# Designing a minibinder against a bacterial Bro-N domain-containing protein

Target sequence: MSESTKVAVFENKQIRKTIHNGEWWFVINDVIQALTDSADPAQYFKRMKSRDFELKKLIEQGGVQFVPPLRLDVDTAGGRQKVYNWNAEGIFRRIQSIPSLKAESFKPWLAKVLRQIHALSFERAEVLYD

Starting binder: SEREKALLEYKYKIAQADTYLYLSEYEGLKNRIAKLEKKVKEEGGSEEDEAEIARLKALAEEASKKKEAAEKEMEERNRRRRQ

Folding the sequences together gives this model.
Amino acid sequence: MSESTKVAVFENKQIRKTIHNGEWWFVINDVIQALTDSADPAQYFKRMKSRDFELKKLIEQGGVQFVPPLRLDVDTAGGRQKVYNWNAEGIFRRIQSIPSLKAESFKPWLAKVLRQIHALSFERAEVLYD
Amino acid sequence: SEREKALLEYKYKIAQADTYLYLSEYEGLKNRIAKLEKKVKEEGGSEEDEAEIARLKALAEEASKKKEAAEKEMEERNRRRRQ
Repeated sequence: MSESTKVAVFENKQIRKTIHNGEWWFVINDVIQALTDSADPAQYFKRMKSRDFELKKLIEQGGVQFVPPLRLDVDTAGGRQKVYNWNAEGIFRRIQSIPSLKAESFKPWLAKVLRQIHALSFERAEVLYD
Repeated sequence: SEREKALLEYKYKIAQADTYLYLSEYEGLKNRIAKLEKKVKEEGGSEEDEAEIARLKALAEEASKKKEAAEKEMEERNRRRRQ
């Protein structure tokens, strides 16, 4: 079941996101463009993806399930299309290797956004079920 | 119950976000230290550069402690949500 497309704003750059299996997923090309201003985000993604084998090994040794990038339905200028997304953990684990001043501000920004979203969900669940 | 399961899940996700926040702070400090240490090694450093390295190292140690505490909280929340 496809979900509506929402937007998060990082330093005036829009990053599309959608909910999948109760979790927020973010459009990979938007993340890469926000962090690197790359003219070819697909090629940048390919380079990051080549490291997934080692990342999977490291993450699962730590008892955390590795989640690969997923193609999810997202609104685009050309209509609704399946594009690659990362969940939040996938972003945090992968962007640590990006040598960018924007990556240093992006990580705490994303952590705070997610914390606020889940804190609000907790408060609403507490109220509705009391 | 569904309520109890949902509350446990959100608590876990909040702890996870805190872990990412403190990890990000720690790594940012480590990167700043490495950059300044490289400058000192390659170009010679001032007394101000050495003082700044020491200050950043103290902040990184504090951030490392916060990160470790957040990781322990995340692990505890993960155990509780899986029960």

Nothing here was measured: all structures and effects on binding are a model's predictions.

## Step 1: Y20W

Q: Y20, in the binder's first helix, rests against target F92. What does Y20W do?

A: The modelled interface improves, and this design becomes the parent, the best so far and the basis for further edits. W20 keeps F92 and also reaches target E89 and L114. Its larger ring probably covers more of this partly hydrophobic patch.

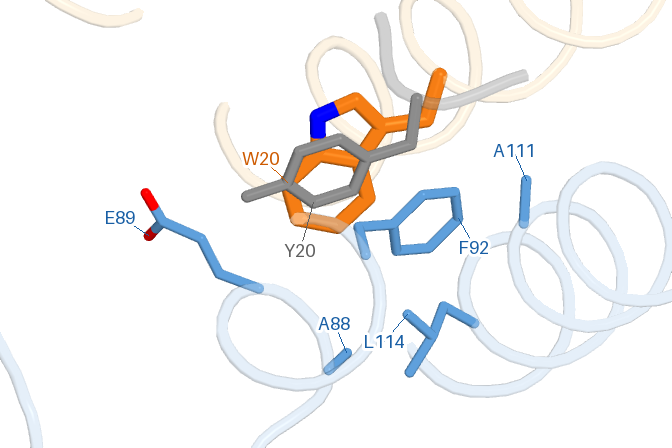
Y20W near target E89, F92 and L114, with the old side chain gray, the new one orange and target residues blue. Dashes in these pictures mark polar contacts in a single prediction; a bond that most other predictions lack is treated as absent in the text.

## Step 2: W20I

Q: Binder W20 lies against target E89, F92 and L114. How does W20I fare?

A: It is predicted to destabilize the complex severely, and the model cannot place the binder reliably. Isoleucine is hydrophobic but probably too short to replace a broad ring. W20 stays.

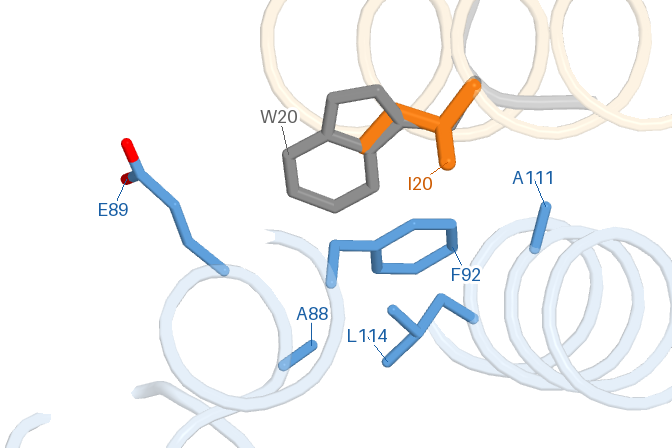
W20I laid onto the parent's pose, near target E89, F92 and L114.

## Step 3: Y10L

Q: Y10, in the binder's first helix, touches target S121 and F122. What follows from Y10L?

A: The edit is predicted to be harmless but brings no gain, so the parent stays. L10 meets the same residues, suggesting that nonpolar bulk is enough in this pose.

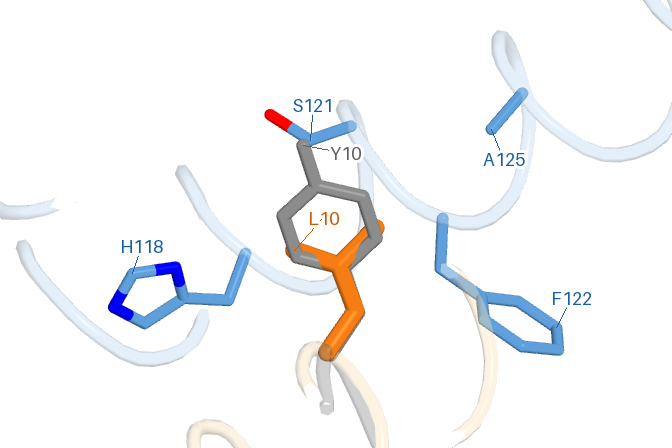
Y10L beside target S121 and F122.

## Step 4: R3Q, Y10N and L21N

Q: Binder R3 hydrogen-bonds to the target backbone at A125 and E126 and touches Y129. Y10 meets target S121 and F122, and L21 meets P108, A111 and K112. What happens with R3Q, Y10N and L21N together?

A: The variant is far less likely to bind, by the model, and is dropped. No dependable pose emerges. Small polar side chains at 10 and 21 plausibly remove hydrophobic packing, but no single edit can be blamed.

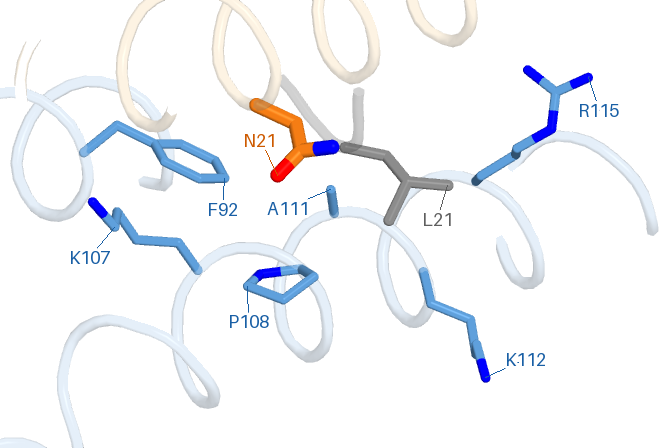
L21N near target P108, A111 and K112.

## Step 5: L21I

Q: Binder L21 sits against target P108, A111 and K112. What does L21I alone do?

A: Predicted binding is about the same, and the parent keeps leucine. I21 loses P108 but retains A111 and K112, which apparently suffices in this pose.

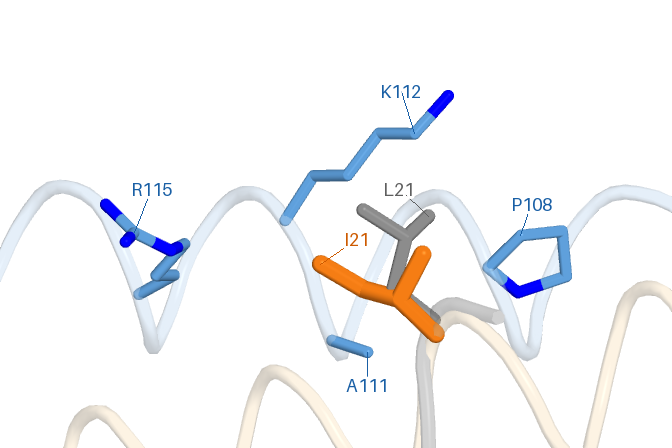
L21I beside target P108, A111 and K112.

## Step 6: K35L

Q: K35, farther along the binder's first helix, only grazes target L101. What is the effect of K35L?

A: The modelled interface is essentially unchanged, and the edit is not kept. L35 makes no lasting target contact, so it probably lies too far out to pack.

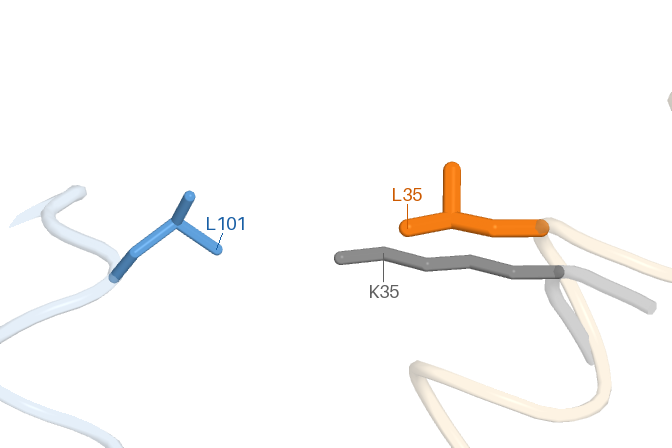
K35L with target L101.

## Step 7: Y10H

Q: Binder Y10 contacts target S121 and F122. How does Y10H compare?

A: It is predicted to weaken binding, so Y10 stays. H10 keeps both contacts and adds a hydrogen bond to target H118. Since leucine is tolerated in this parent, the likely cost is histidine's polarity beside F122, which the new bond does not repay.

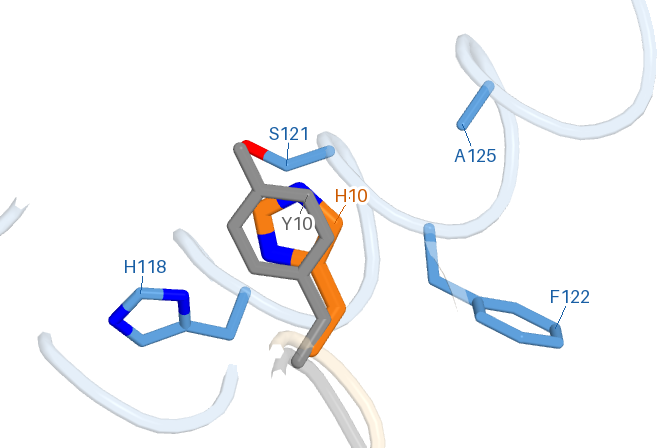
Y10H beside target H118, S121 and F122.

## Step 8: L7Q

Q: L7, early in the binder's first helix, lies against target F122, A125 and E126. What does L7Q do?

A: It is predicted to stabilize the complex and gives the new parent. Q7 touches only F122, and the pose shifts. Binder E2 now meets target Y129, R3 forms a salt bridge with E126, and A6 reaches F122. Meanwhile, binder R3 leaves Y129, Y10 leaves S121 and K11 leaves F122. The gain may come from this reseating of the helix more than from glutamine's own contact.

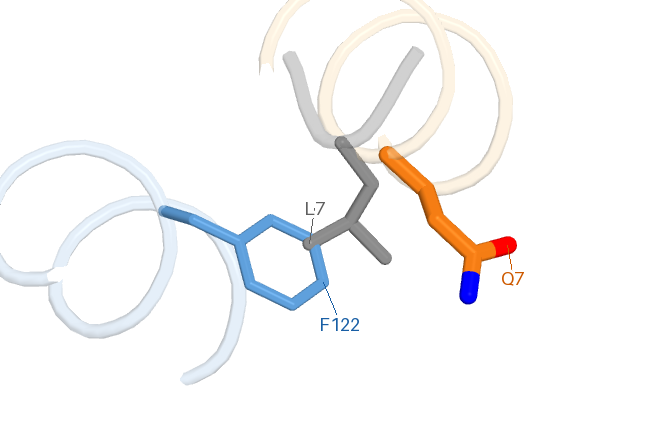
L7Q beside target F122, with the old binder laid onto the new pose.

## Step 9: Y10I

Q: Binder Y10 now rests on target H118, A119 and F122. What comes of Y10I?

A: The modelled interface deteriorates sharply, and the parent stays. I10 touches H118, S121 and F122. Some earlier contacts return: binder R3 with target Y129, K11 with F122, and K13 with the backbone of G22. The R3–E126 salt bridge and the A6–F122 contact vanish.

Isoleucine, branched close to the backbone, may be unable to support the shifted pose. Leucine was tried only before the shift, so shape and context cannot be separated.

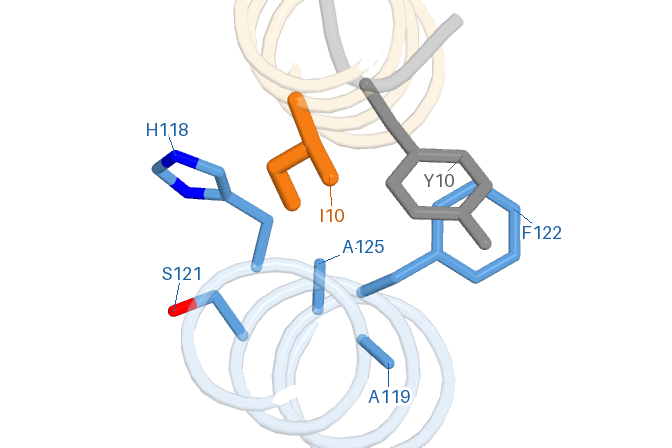
Y10I near target H118, A119, S121 and F122.

## Step 10: Y10F, K13L and A17G

Q: Binder Y10 touches target H118, A119 and F122, K13 touches H118, and A17 touches L114. How do Y10F, K13L and A17G fare together?

A: The set is predicted to be very harmful and is discarded. F10 and L13 keep their predecessors' contacts, but G17 no longer holds L114. Binder L21 also loses target P108, and S24 loses a hydrogen bond to Q96. Glycine is a plausible cause, since it removes a packing methyl group and loosens helices, but it is not tested alone.

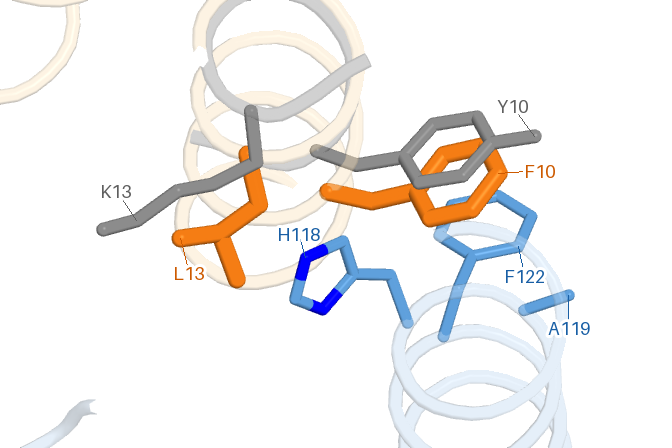
Y10F and K13L beside target H118, A119 and F122.

## Step 11: R55K

Q: R55, in the binder's second helix, has no lasting contact with the target. Does R55K matter?

A: The model sees little difference, and the parent is retained. K55 also stays clear of the target and preserves the charge.

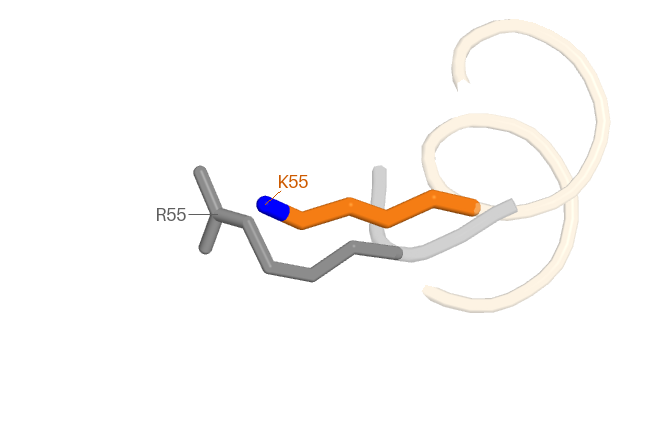
R55K, with no target residue close enough to draw.

## Step 12: K11R, E25Q and R80E

Q: Binder K11 (first helix) and R80 (second helix) make no persistent target contact, while E25 brushes target K107 and P108. What do K11R, E25Q and R80E do?

A: Together they are predicted to strengthen binding, and all pass into the new parent. R11 and E80 remain without stable target contacts, and Q25 lightly touches E104, K107 and P108. These contacts do not explain the gain, and no edit can be credited individually.

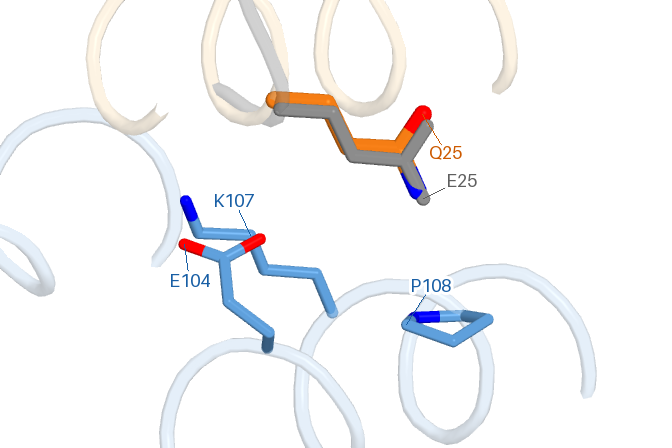
E25Q near target E104, K107 and P108.

## Step 13: E2K

Q: E2, at the start of the binder's first helix, leans on target Y129. What does the charge reversal E2K do?

A: It is predicted to be harmless, without benefit, so E2 stays. K2 also leans on Y129, suggesting that this contact depends little on charge.

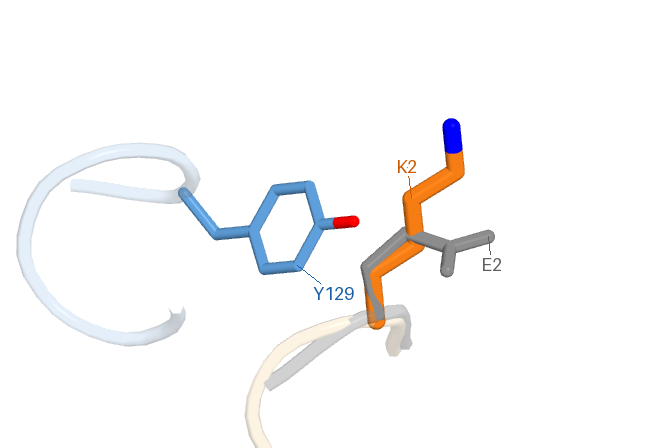
E2K beside target Y129.

## Step 14: K13E, D18E and W20A

Q: Binder K13 touches target H118, D18 forms a salt bridge with R115, and W20 contacts A88, E89, F92 and L114. What follows from K13E, D18E and W20A?

A: Predicted binding weakens greatly, and the parent stands. The model finds no trustworthy placement for the binder. Losing the tryptophan ring could be enough, given W20I, though the other edits may contribute.

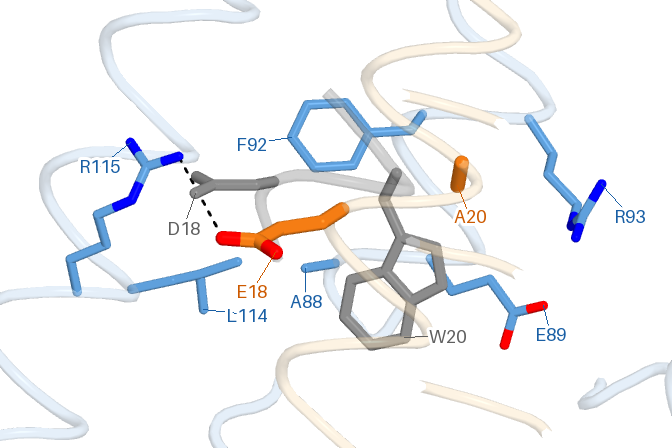
W20A and D18E near target E89, F92, L114 and R115.

## Step 15: E2L, K13R and G28H

Q: Binder E2 meets target Y129, K13 meets H118, and G28 just skims Q96, E104 and K107. What is the result of E2L, K13R and G28H?

A: The modelled interface is about as good as before, and none is carried forward. L2 and R13 keep the same partners, while H28 lies against E104 and hydrogen-bonds to it. A bond at the exposed edge may add little because water competes for it.

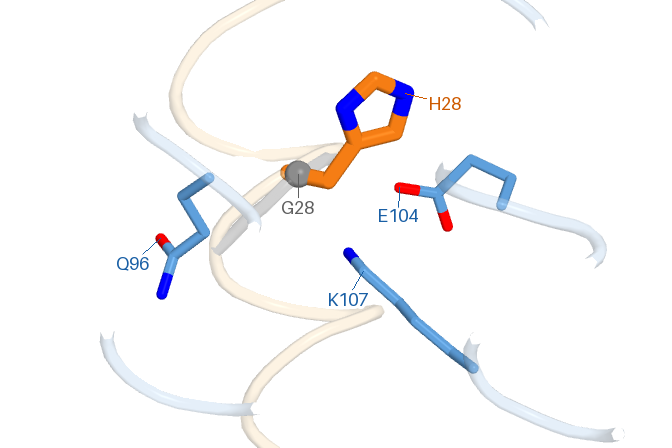
G28H near target Q96, E104 and K107.

## Step 16: R3E

Q: Binder R3 forms a salt bridge with target E126. How does R3E fare?

A: The variant is about as likely to bind, by the model, and the parent stays. E3 loses the bridge and sits near the like charges of target E126 and D130. Solvent probably screens charges at this end of the helix.

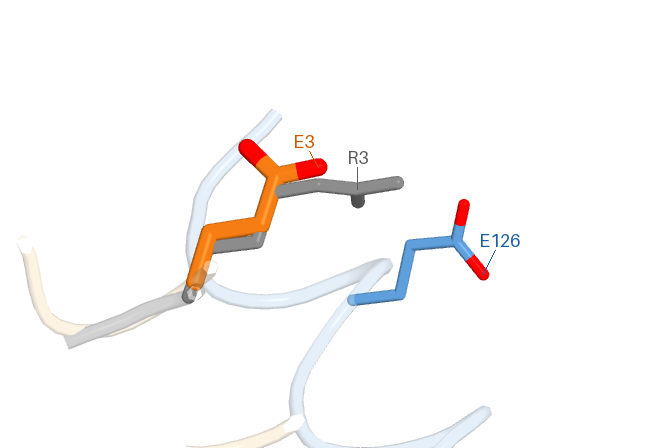
R3E beside target E126.

## Step 17: L21I

Q: In the current parent, binder L21 contacts target F92, K107, P108 and A111. What does L21I do here?

A: It is predicted to destabilize the complex strongly, leaving no reliable pose, so L21 stays. The same edit is neutral in step 5, where leucine has a different set of neighbours. Now seated against F92 and K107, this position probably depends more on leucine's exact shape.

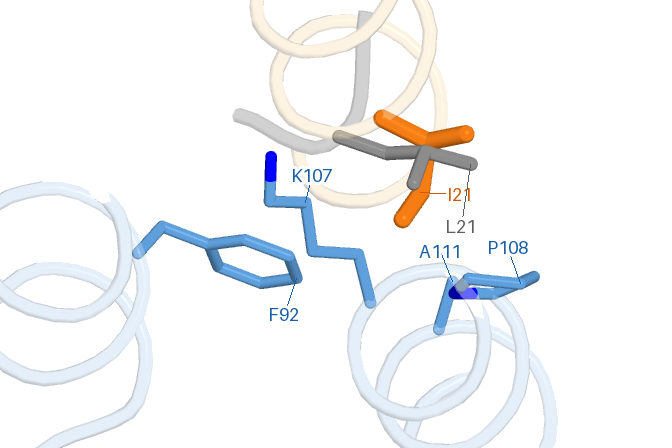
L21I near target F92, K107, P108 and A111.

## The best design

The best design comes from step 12 and carries L7Q, K11R, Y20W, E25Q and R80E. It is far more likely to bind than the starting design, by the model, and its interface is predicted with confidence.

Final binder: SEREKAQLEYRYKIAQADTWLYLSQYEGLKNRIAKLEKKVKEEGGSEEDEAEIARLKALAEEASKKKEAAEKEMEERNRERRQ

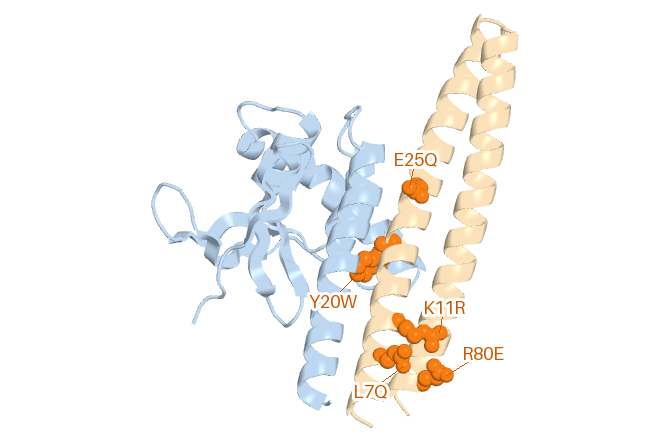
The final complex, with the target pale blue, the binder pale orange and side chains that differ from the start as orange spheres.

## What this target wants

The predictions favor one long binder helix lying across the target's helices. The clearest preference is a large aromatic at binder position 20, ideally tryptophan, against target A88, E89, F92 and L114. Beside it, leucine at 21 suits F92, K107, P108 and A111. Tyrosine at 10 covers target H118, A119 and F122, and glutamine at 7 is favored over leucine, probably through the pose it allows.

Supporting contacts, never tested singly, include binder A6 with target F122, K13 with H118, I14 with R115 and A17 with L114. Binder D18 forms a salt bridge with R115, and S24 hydrogen-bonds with F92 and K107.

The predictions argue against shrinking position 20, against histidine at 10, and against isoleucine at 10 or 21 in the final pose. Glycine at 17 and asparagine at 10 or 21 are suspect, though seen only in combinations. Binder positions 2, 3, 28, 35 and 55 tolerate the edits tried. Overall, the model favors well-fitted hydrophobic side chains at 10, 20 and 21 over extra polar bonds at the edges.